# Designing an antibody Fv against a bacterial acyltransferase

The target is a bacterial acyltransferase, or possibly one domain of it. All structures and binding outcomes described here are computed, not measured.

Target sequence: MNDLTNHRSDYKNISDFPANVQIGSNTIVMGNLAFKRFHSHRERGLIIGDNCTMDGVHFDIGEKGQVEIGDYCYFTNAVLLCELELRIGSYVVIGWNATLTDTDFHPIAPAERIADAIACSPLGKTLPRPEIVKRPVVIEDGVWIGPNATILKGVHIGAGALVEAGAMVSRDVPPRSRVMGNPAQIIGEV

Starting Fv: VH: EVHLQQSGPELVKPGASVKMSCKTSGYDFTEYHIHWMKQSHGKSLEWIGGIYPKSGYATYNQKFKVRATLTVGRSSSTAYMDLRSLTSEDSAVYYCVRKPPFSSSGNEVWGAGTTVTVSS VL: DIVLTQSPGSLTVSLGQRATISCRASESNILILLRNIHWYQQKPGQSPKLLIYRTSRLQFGIPARFNGSGSGTDFALTINPVEADDVATYFCQQTFLGLMTFGGGTKLEIK

Folding the sequences together gives this model.
Amino acid sequence: MNDLTNHRSDYKNISDFPANVQIGSNTIVMGNLAFKRFHSHRERGLIIGDNCTMDGVHFDIGEKGQVEIGDYCYFTNAVLLCELELRIGSYVVIGWNATLTDTDFHPIAPAERIADAIACSPLGKTLPRPEIVKRPVVIEDGVWIGPNATILKGVHIGAGALVEAGAMVSRDVPPRSRVMGNPAQIIGEV
Amino acid sequence: EVHLQQSGPELVKPGASVKMSCKTSGYDFTEYHIHWMKQSHGKSLEWIGGIYPKSGYATYNQKFKVRATLTVGRSSSTAYMDLRSLTSEDSAVYYCVRKPPFSSSGNEVWGAGTTVTVSS
Amino acid sequence: DIVLTQSPGSLTVSLGQRATISCRASESNILILLRNIHWYQQKPGQSPKLLIYRTSRLQFGIPARFNGSGSGTDFALTINPVEADDVATYFCQQTFLGLMTFGGGTKLEIK
Repeated sequence: MNDLTNHRSDYKNISDFPANVQIGSNTIVMGNLAFKRFHSHRERGLIIGDNCTMDGVHFDIGEKGQVEIGDYCYFTNAVLLCELELRIGSYVVIGWNATLTDTDFHPIAPAERIADAIACSPLGKTLPRPEIVKRPVVIEDGVWIGPNATILKGVHIGAGALVEAGAMVSRDVPPRSRVMGNPAQIIGEV
Repeated sequence: EVHLQQSGPELVKPGASVKMSCKTSGYDFTEYHIHWMKQSHGKSLEWIGGIYPKSGYATYNQKFKVRATLTVGRSSSTAYMDLRSLTSEDSAVYYCVRKPPFSSSGNEVWGAGTTVTVSS
Repeated sequence: DIVLTQSPGSLTVSLGQRATISCRASESNILILLRNIHWYQQKPGQSPKLLIYRTSRLQFGIPARFNGSGSGTDFALTINPVEADDVATYFCQQTFLGLMTFGGGTKLEIK
């Protein structure tokens, strides 16, 4: 059995990384769905530094999206939704089921939402999606994002901050701060 | 071209305050940190603090925390440092530095420095 | 706090020779200290100039004769071959969670 002798396989298919994905030394990317929604046309669509572990991460990067990740990061089952820009430093830990998004997912206005639903339907496969608000997200070095947390568009999380499990972060977080809740509030320092 | 224009020399007396400026151009002021460094004559550099212009949140070296205040004017793309209660040990060149928000990037730009002289 | 100790304090070499400057960190959390030492050159009357970042990566526009290395608590900047333009003071620097410290500096002179 040929597959039984390959105990190093992290993927179920034989595809290489997309041409515009750059992976640093000793970095591990696991999960067969990592690039299912990777559509970046940027020259550097995804850059991951050295000594990272990306376990079950979804790199949902739109045509104009770019994601940069530093060194010594450890993400587990996170969703990185990027239509514009997501910049993540080094020594960042992201717990399972966390979502980072630089976009509103769908338009706020009901008429535009109807158009988007049609464009995403099987019958709308040739229709462009309406414009959806997007704002860059920045996660500085040493940030810990707890499980099930959500980081919304335009948020900047300062170095060494702790985002508690389940937090909904809609505002910038100061360095070395601890935030909790929905909407997330500063509850202390770390 | 990215450029950081620092304010001119300051001559002040002990106990006074000084407010220096760092006017930036050639990039989006809100995308990078501005850090401030002190260098006494013939000595090494000391980090004073850094500020993220978008939020105005600042981090300080504990040594300077009670005497230094970092601020920004977003409309003028200018960073400021107010240093209070000066002594002769504060005589130094003070640099502003644009740095990316994380240390894994080498993309930084230094100002030419502001010389502060504290004399009695 | 991490203290960076540079040695030597000054160094005199001949043109074309190798110069090595050491930087030792006061503590080693190997996960924190890996690849976070930076090297700066400062010529008299000028601002510091970044040479090497993340221990071993050349800054854009810096000649390959500058080389950074090290791990754990011990780091080095090597200049080989030394040229006349290299007369300067050299500083190591580290960043931890946005907090920065510098070494004491090493003055390089040519015989």

The site combines strand residues, including Arg87, Ile88 and Val138, with loops bearing Glu140, Asp141, His156 and the stretch from Asp172 to Arg176. Numbering is sequential along each chain. Antibody residues are marked VH or VL, and unmarked residues belong to the target. Each round modifies the parent sequence, the best design so far.

1. Binding of the Fv, given VH P101K/S104G and VL R54N, is predicted to drop. VH Lys101 keeps the proline's contact with Val138 but exchanges Glu140 for His156, while VH position 104 stays unengaged. VL Asn54 gives up the salt bridge to Asp71, and VL Arg35 loses its own to Asp50. Losing both ion pairs plausibly contributes, and the starting design remains the parent.

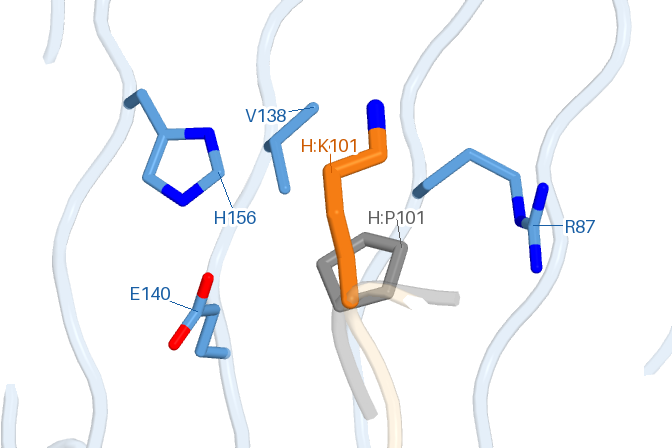
VH P101K near target Val138, Glu140 and His156, with the old side chain gray, the new one orange and target residues blue. In every panel, a dashed line is a polar contact in that particular model; the text counts only contacts that most of the models share.

2. Introducing VH F102L and VL L34M raises predicted affinity. In CDR-H3, VH Leu102 rests on Arg87, Ile88 and Gly89 as the phenylalanine did, but touches Glu140 instead of Val138. VL Met34 packs against Tyr91, whose backbone hydrogen-bond partners shift from VL positions 31 and 32 to 33 and 34. Either adjustment could improve the fit, and both are carried forward.

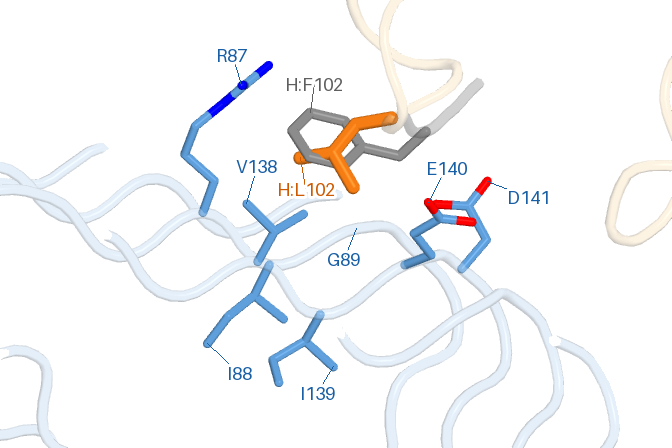
VH F102L beside target Arg87, Ile88, Gly89, Val138 and Glu140.

3. The set VH Y57F/P100D/S103P is predicted to outperform the parent sequence. VH Asp100 forms a salt bridge with Arg87 where proline made no lasting contact. In CDR-H2, VH Phe57 spreads across Asp172, Val173 and Pro174, whereas the parent's tyrosine reaches only Pro174. VH Pro103 replaces a hydrogen bond to Asp141 with packing. The new charge pair and broader ring contact may outweigh that lost bond, and all three substitutions are kept.

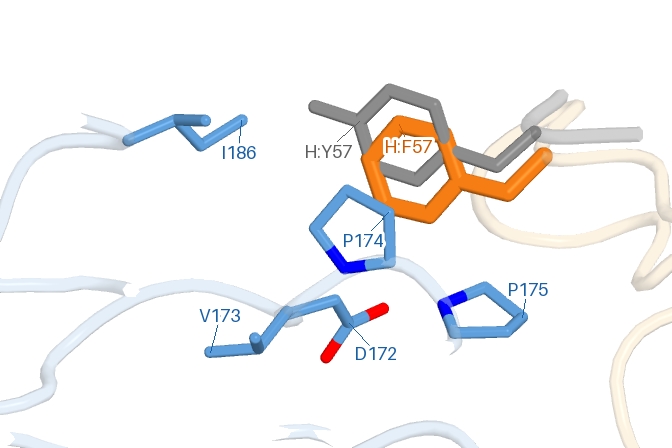
VH Y57F beside target Asp172, Val173, Pro174 and Pro175.

4. In the VH E31K/Y52D and VL L31I/T55V variant, the modelled hold on the target is stronger. The contacts do not explain this. VH Asp52 loses the tyrosine's hydrogen bond and packing with His156 and brings a like charge near Asp172. VL Ile31 lacks a backbone hydrogen bond to Tyr91 that the leucine makes in this parent's model, and the other two positions stay clear of the target. All four enter the parent sequence.

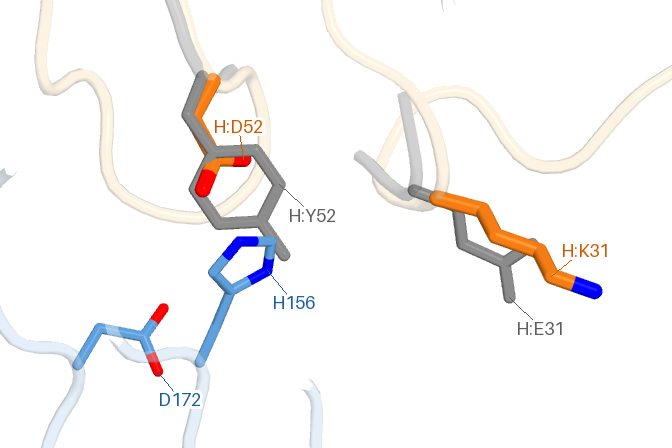
VH Y52D and E31K, shown with target His156 and Asp172.

5. Binding, given VH F57Y/P101F and VL I32V/L97F, is predicted to drop sharply. VH Tyr57 retains only Pro174, and although VH Phe101 adds Val138, neighboring VH Leu102 loses Glu140. In CDR-L3, VL Phe97 touches Asp141 and Gly142 but forfeits the leucine's packing on Ala159 and Gly160 and its backbone hydrogen bond to Arg176. VL position 32 remains out of contact. The two new rings may be too bulky, and the set is discarded.

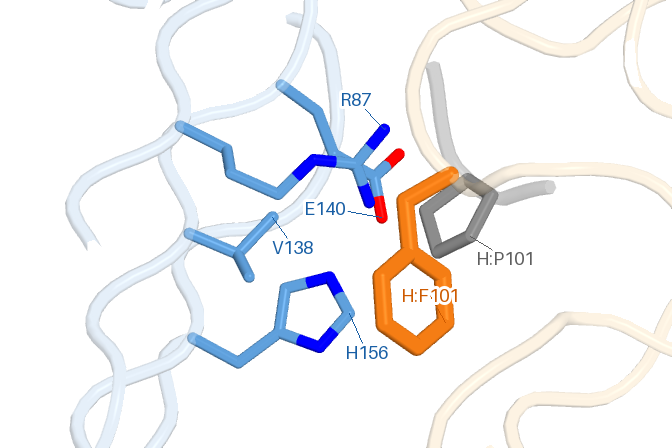
VH P101F near target Val138, Glu140 and His156.

6. Introducing VH D28T/S55G leaves predicted affinity about the same. VH position 28 makes no steady contact in either form. VH Gly55 only grazes Asp172, against which the serine packs, while VH Phe57 picks up Pro175. The serine's contact thus appears dispensable, and the parent stands.

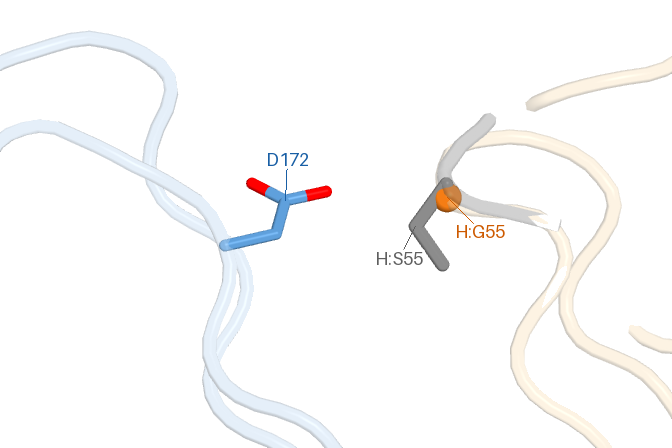
VH S55G beside target Asp172.

7. The set VH I34M/D52H/E108D with VL I32P is predicted to underperform the parent sequence. VH His52 removes the like-charge pairing and restores hydrogen bonding and packing with His156, which looks favorable. The other three positions do not engage the target, yet VL Leu97 loses Asp141. An indirect change in loop shape may be responsible, and none of the four is kept.

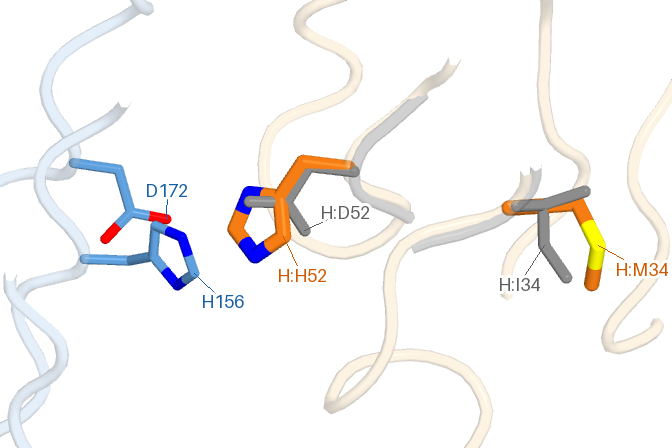
VH D52H and I34M, shown with target His156 and Asp172.

8. In the VH S55M/S104F variant, the computed hold is essentially unchanged. VH Met55 extends from Asp172 to His156, Val173 and Pro174, and previously unengaged position 104 now lays a ring on Glu68, Gly70 and Gly89. However, VH Phe57 slips from Asp172 and Val173 toward Pro175, so the methionine seems partly to take over its neighbor's surface. The parent is retained.

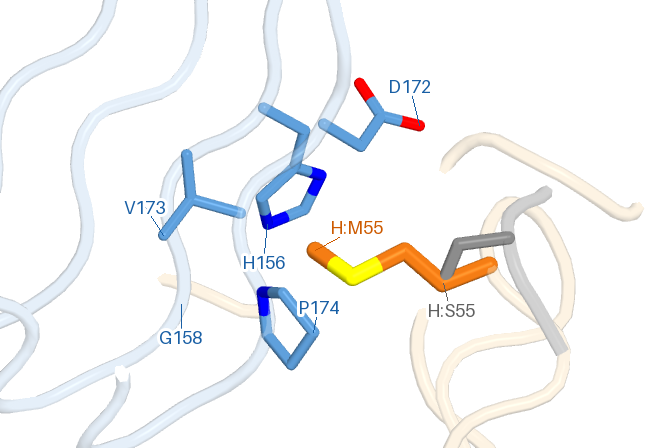
VH S55M beside target His156, Asp172, Val173 and Pro174.

9. Binding, given VH L102H and VL R35K, is predicted to drop steeply. VH His102 still lies on Arg87, Ile88 and Gly89 and adds a hydrogen bond to the Gly89 backbone, but loses Glu140. VL position 35 is peripheral, brushing Tyr91 before and Tyr72 after. One new bond may not repay the cost of desolvating a polar ring where leucine sat. Both substitutions are dropped.

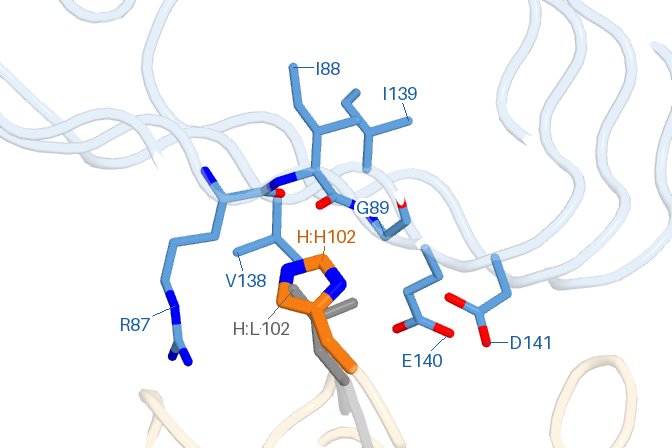
VH L102H beside target Arg87, Ile88, Gly89 and Glu140.

10. Introducing VH S55K/F57W/T59Y and VL L97K greatly lowers predicted affinity. No reliable bound structure emerges, so new contacts cannot be described. The set enlarges three CDR-H2 residues facing the stretch from Asp172 to Pro175, and puts a charge where VL Leu97 meets Ala159 and Gly160. Crowding and lost nonpolar packing are both possible causes, and the parent stays.

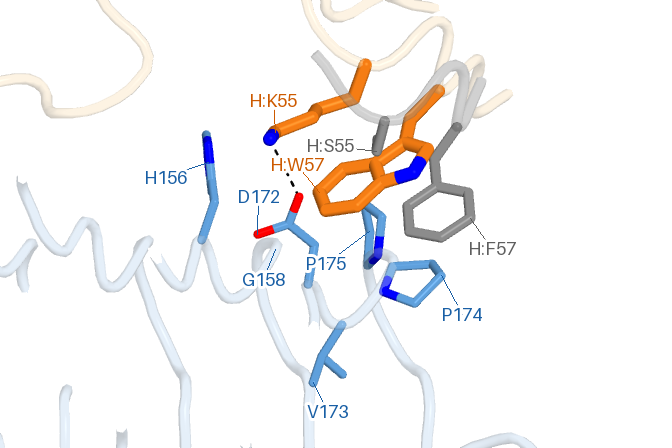
VH F57W and S55K, shown with target Asp172, Val173, Pro174 and Pro175.

11. The set VH E108D with VL I32P/M100L is predicted to fall short of the parent sequence. None of these positions steadily touches the target before or after. Even so, VL Leu97 loses Asp141 and VH Pro101 loses His156, which VH Asp52 and Lys54 now engage. Round 7 shares VH E108D, VL I32P and the lost Asp141 contact, suggesting that one or both substitutions disturb the loops. The set is discarded.

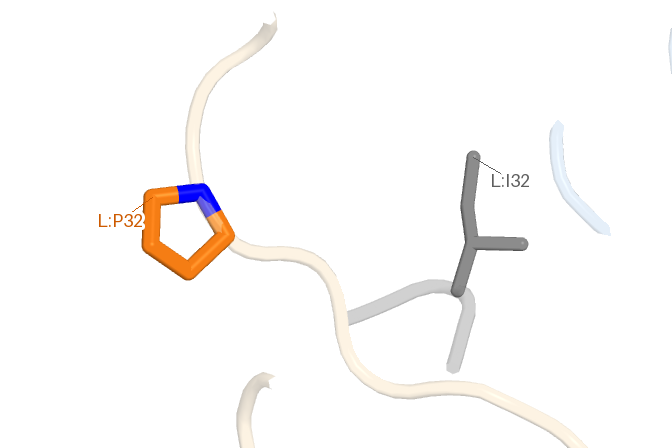
VL I32P, with the old Fv laid onto the new pose and no target residue near enough to draw.

12. In the VH L102P/P103I variant, the modelled hold is much weaker. VH Pro102 touches the same four residues as leucine, and VH Ile103 trades packing on Asp141 for a backbone hydrogen bond to Glu140. Meanwhile, VH Asp100 loses its salt bridge to Arg87, and VH Phe57 loses Asp172 and Val173. Because proline restricts the backbone, moving it probably reshapes CDR-H3 at a cost that new contacts elsewhere do not cover. The parent is kept.

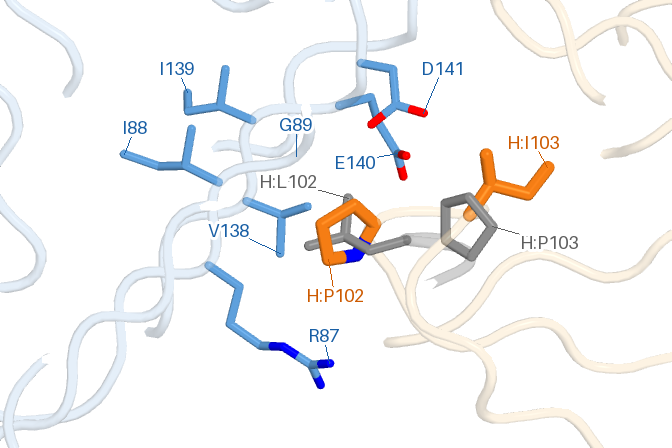
VH L102P/P103I beside target Arg87, Ile88, Gly89, Glu140 and Asp141.

13. Binding, given VH F57Y/T59D and VL R35K/R57K, is predicted to stay level. VH Asp59 forms a salt bridge with Arg176 where threonine only skims Pro175, perhaps offsetting the retreat of VH Tyr57 from Asp172 and Val173. The VL substitutions affect marginal contacts with Tyr91 and Asp50. Since VL R35K is tolerated here, VH L102H is the likelier cause of the loss in round 9. The parent is unchanged.

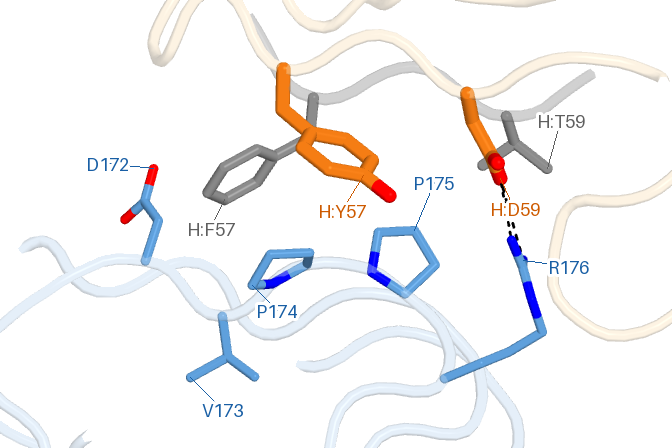
VH F57Y/T59D beside target Asp172, Val173, Pro174, Pro175 and Arg176.

14. Introducing VH S104R and VL I31R keeps predicted affinity near that of the parent. Unlike serine, VH Arg104 pairs with Glu68 and packs on Gly70, while VL position 31 remains unengaged. A salt bridge at the edge of a site may gain little over hydration of the separate charges. Neither substitution is adopted.

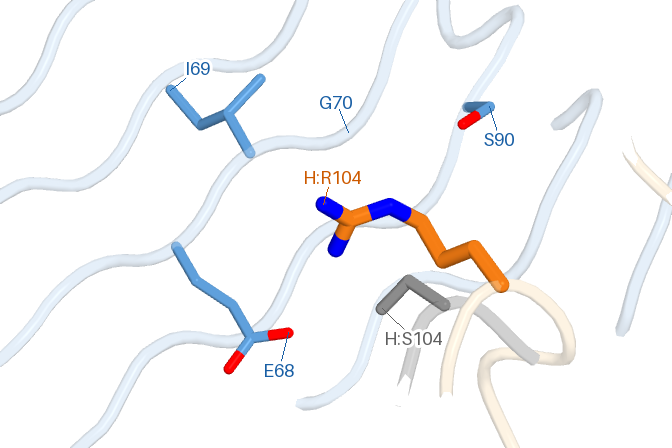
VH S104R beside target Glu68 and Gly70.

15. The set VH D52N/T59A is predicted to match the parent sequence. VH Asn52 removes the negative charge near Asp172 and only brushes His156, while VH Ala59 remains marginal near Pro175 and Arg176. The apparent repulsion therefore seems to cost little, and the parent stands.

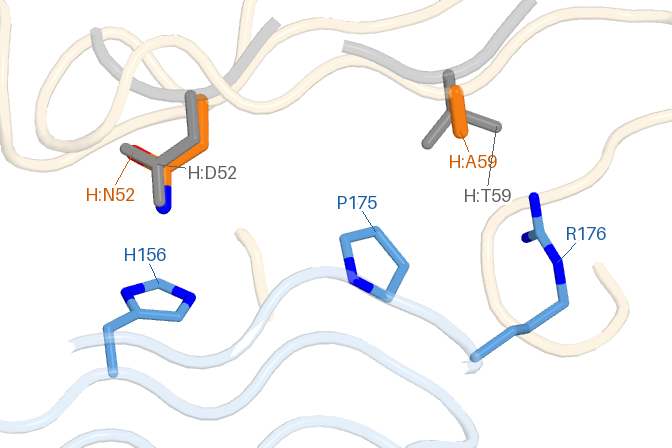
VH D52N/T59A near target His156, Pro175 and Arg176.

The best design is the round 4 variant, carrying VH E31K/Y52D/Y57F/P100D/F102L/S103P and VL L31I/L34M/T55V. It is predicted to bind far better than the starting Fv, with a confidently modelled interface.

Final Fv: VH: EVHLQQSGPELVKPGASVKMSCKTSGYDFTKYHIHWMKQSHGKSLEWIGGIDPKSGFATYNQKFKVRATLTVGRSSSTAYMDLRSLTSEDSAVYYCVRKDPLPSSGNEVWGAGTTVTVSS VL: DIVLTQSPGSLTVSLGQRATISCRASESNIIILMRNIHWYQQKPGQSPKLLIYRVSRLQFGIPARFNGSGSGTDFALTINPVEADDVATYFCQQTFLGLMTFGGGTKLEIK

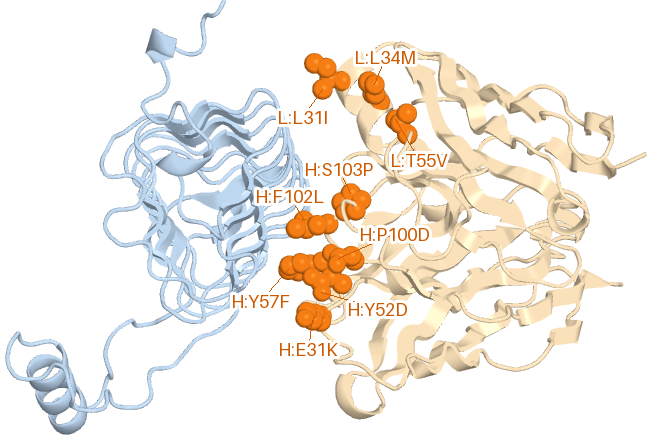
The final complex, with the target pale blue, the Fv pale orange and side chains that differ from the start as orange spheres.

Although no substitution is tested alone, the predictions favor a CDR-H3 with an acid at VH 100 facing Arg87, prolines at VH 101 and 103, and leucine at VH 102 against Arg87, Ile88, Gly89 and Glu140. They also favor phenylalanine at VH 57 over Asp172 to Pro174, and leucine at VL 97 against Ala159 and Gly160. The best model retains the VH His33 hydrogen bond to Glu140 and salt bridges from VH Lys54 to Asp172 and VL Arg54 to Asp71. Added contacts at VH 55, 59 and 104 bring no predicted net gain. The changes to avoid, judging by the sets in which they appear, are histidine or proline at VH 102, bulky or charged replacements at VH 101 or VL 97, simultaneous enlargement of several CDR-H2 residues, and VL I32P together with VH E108D.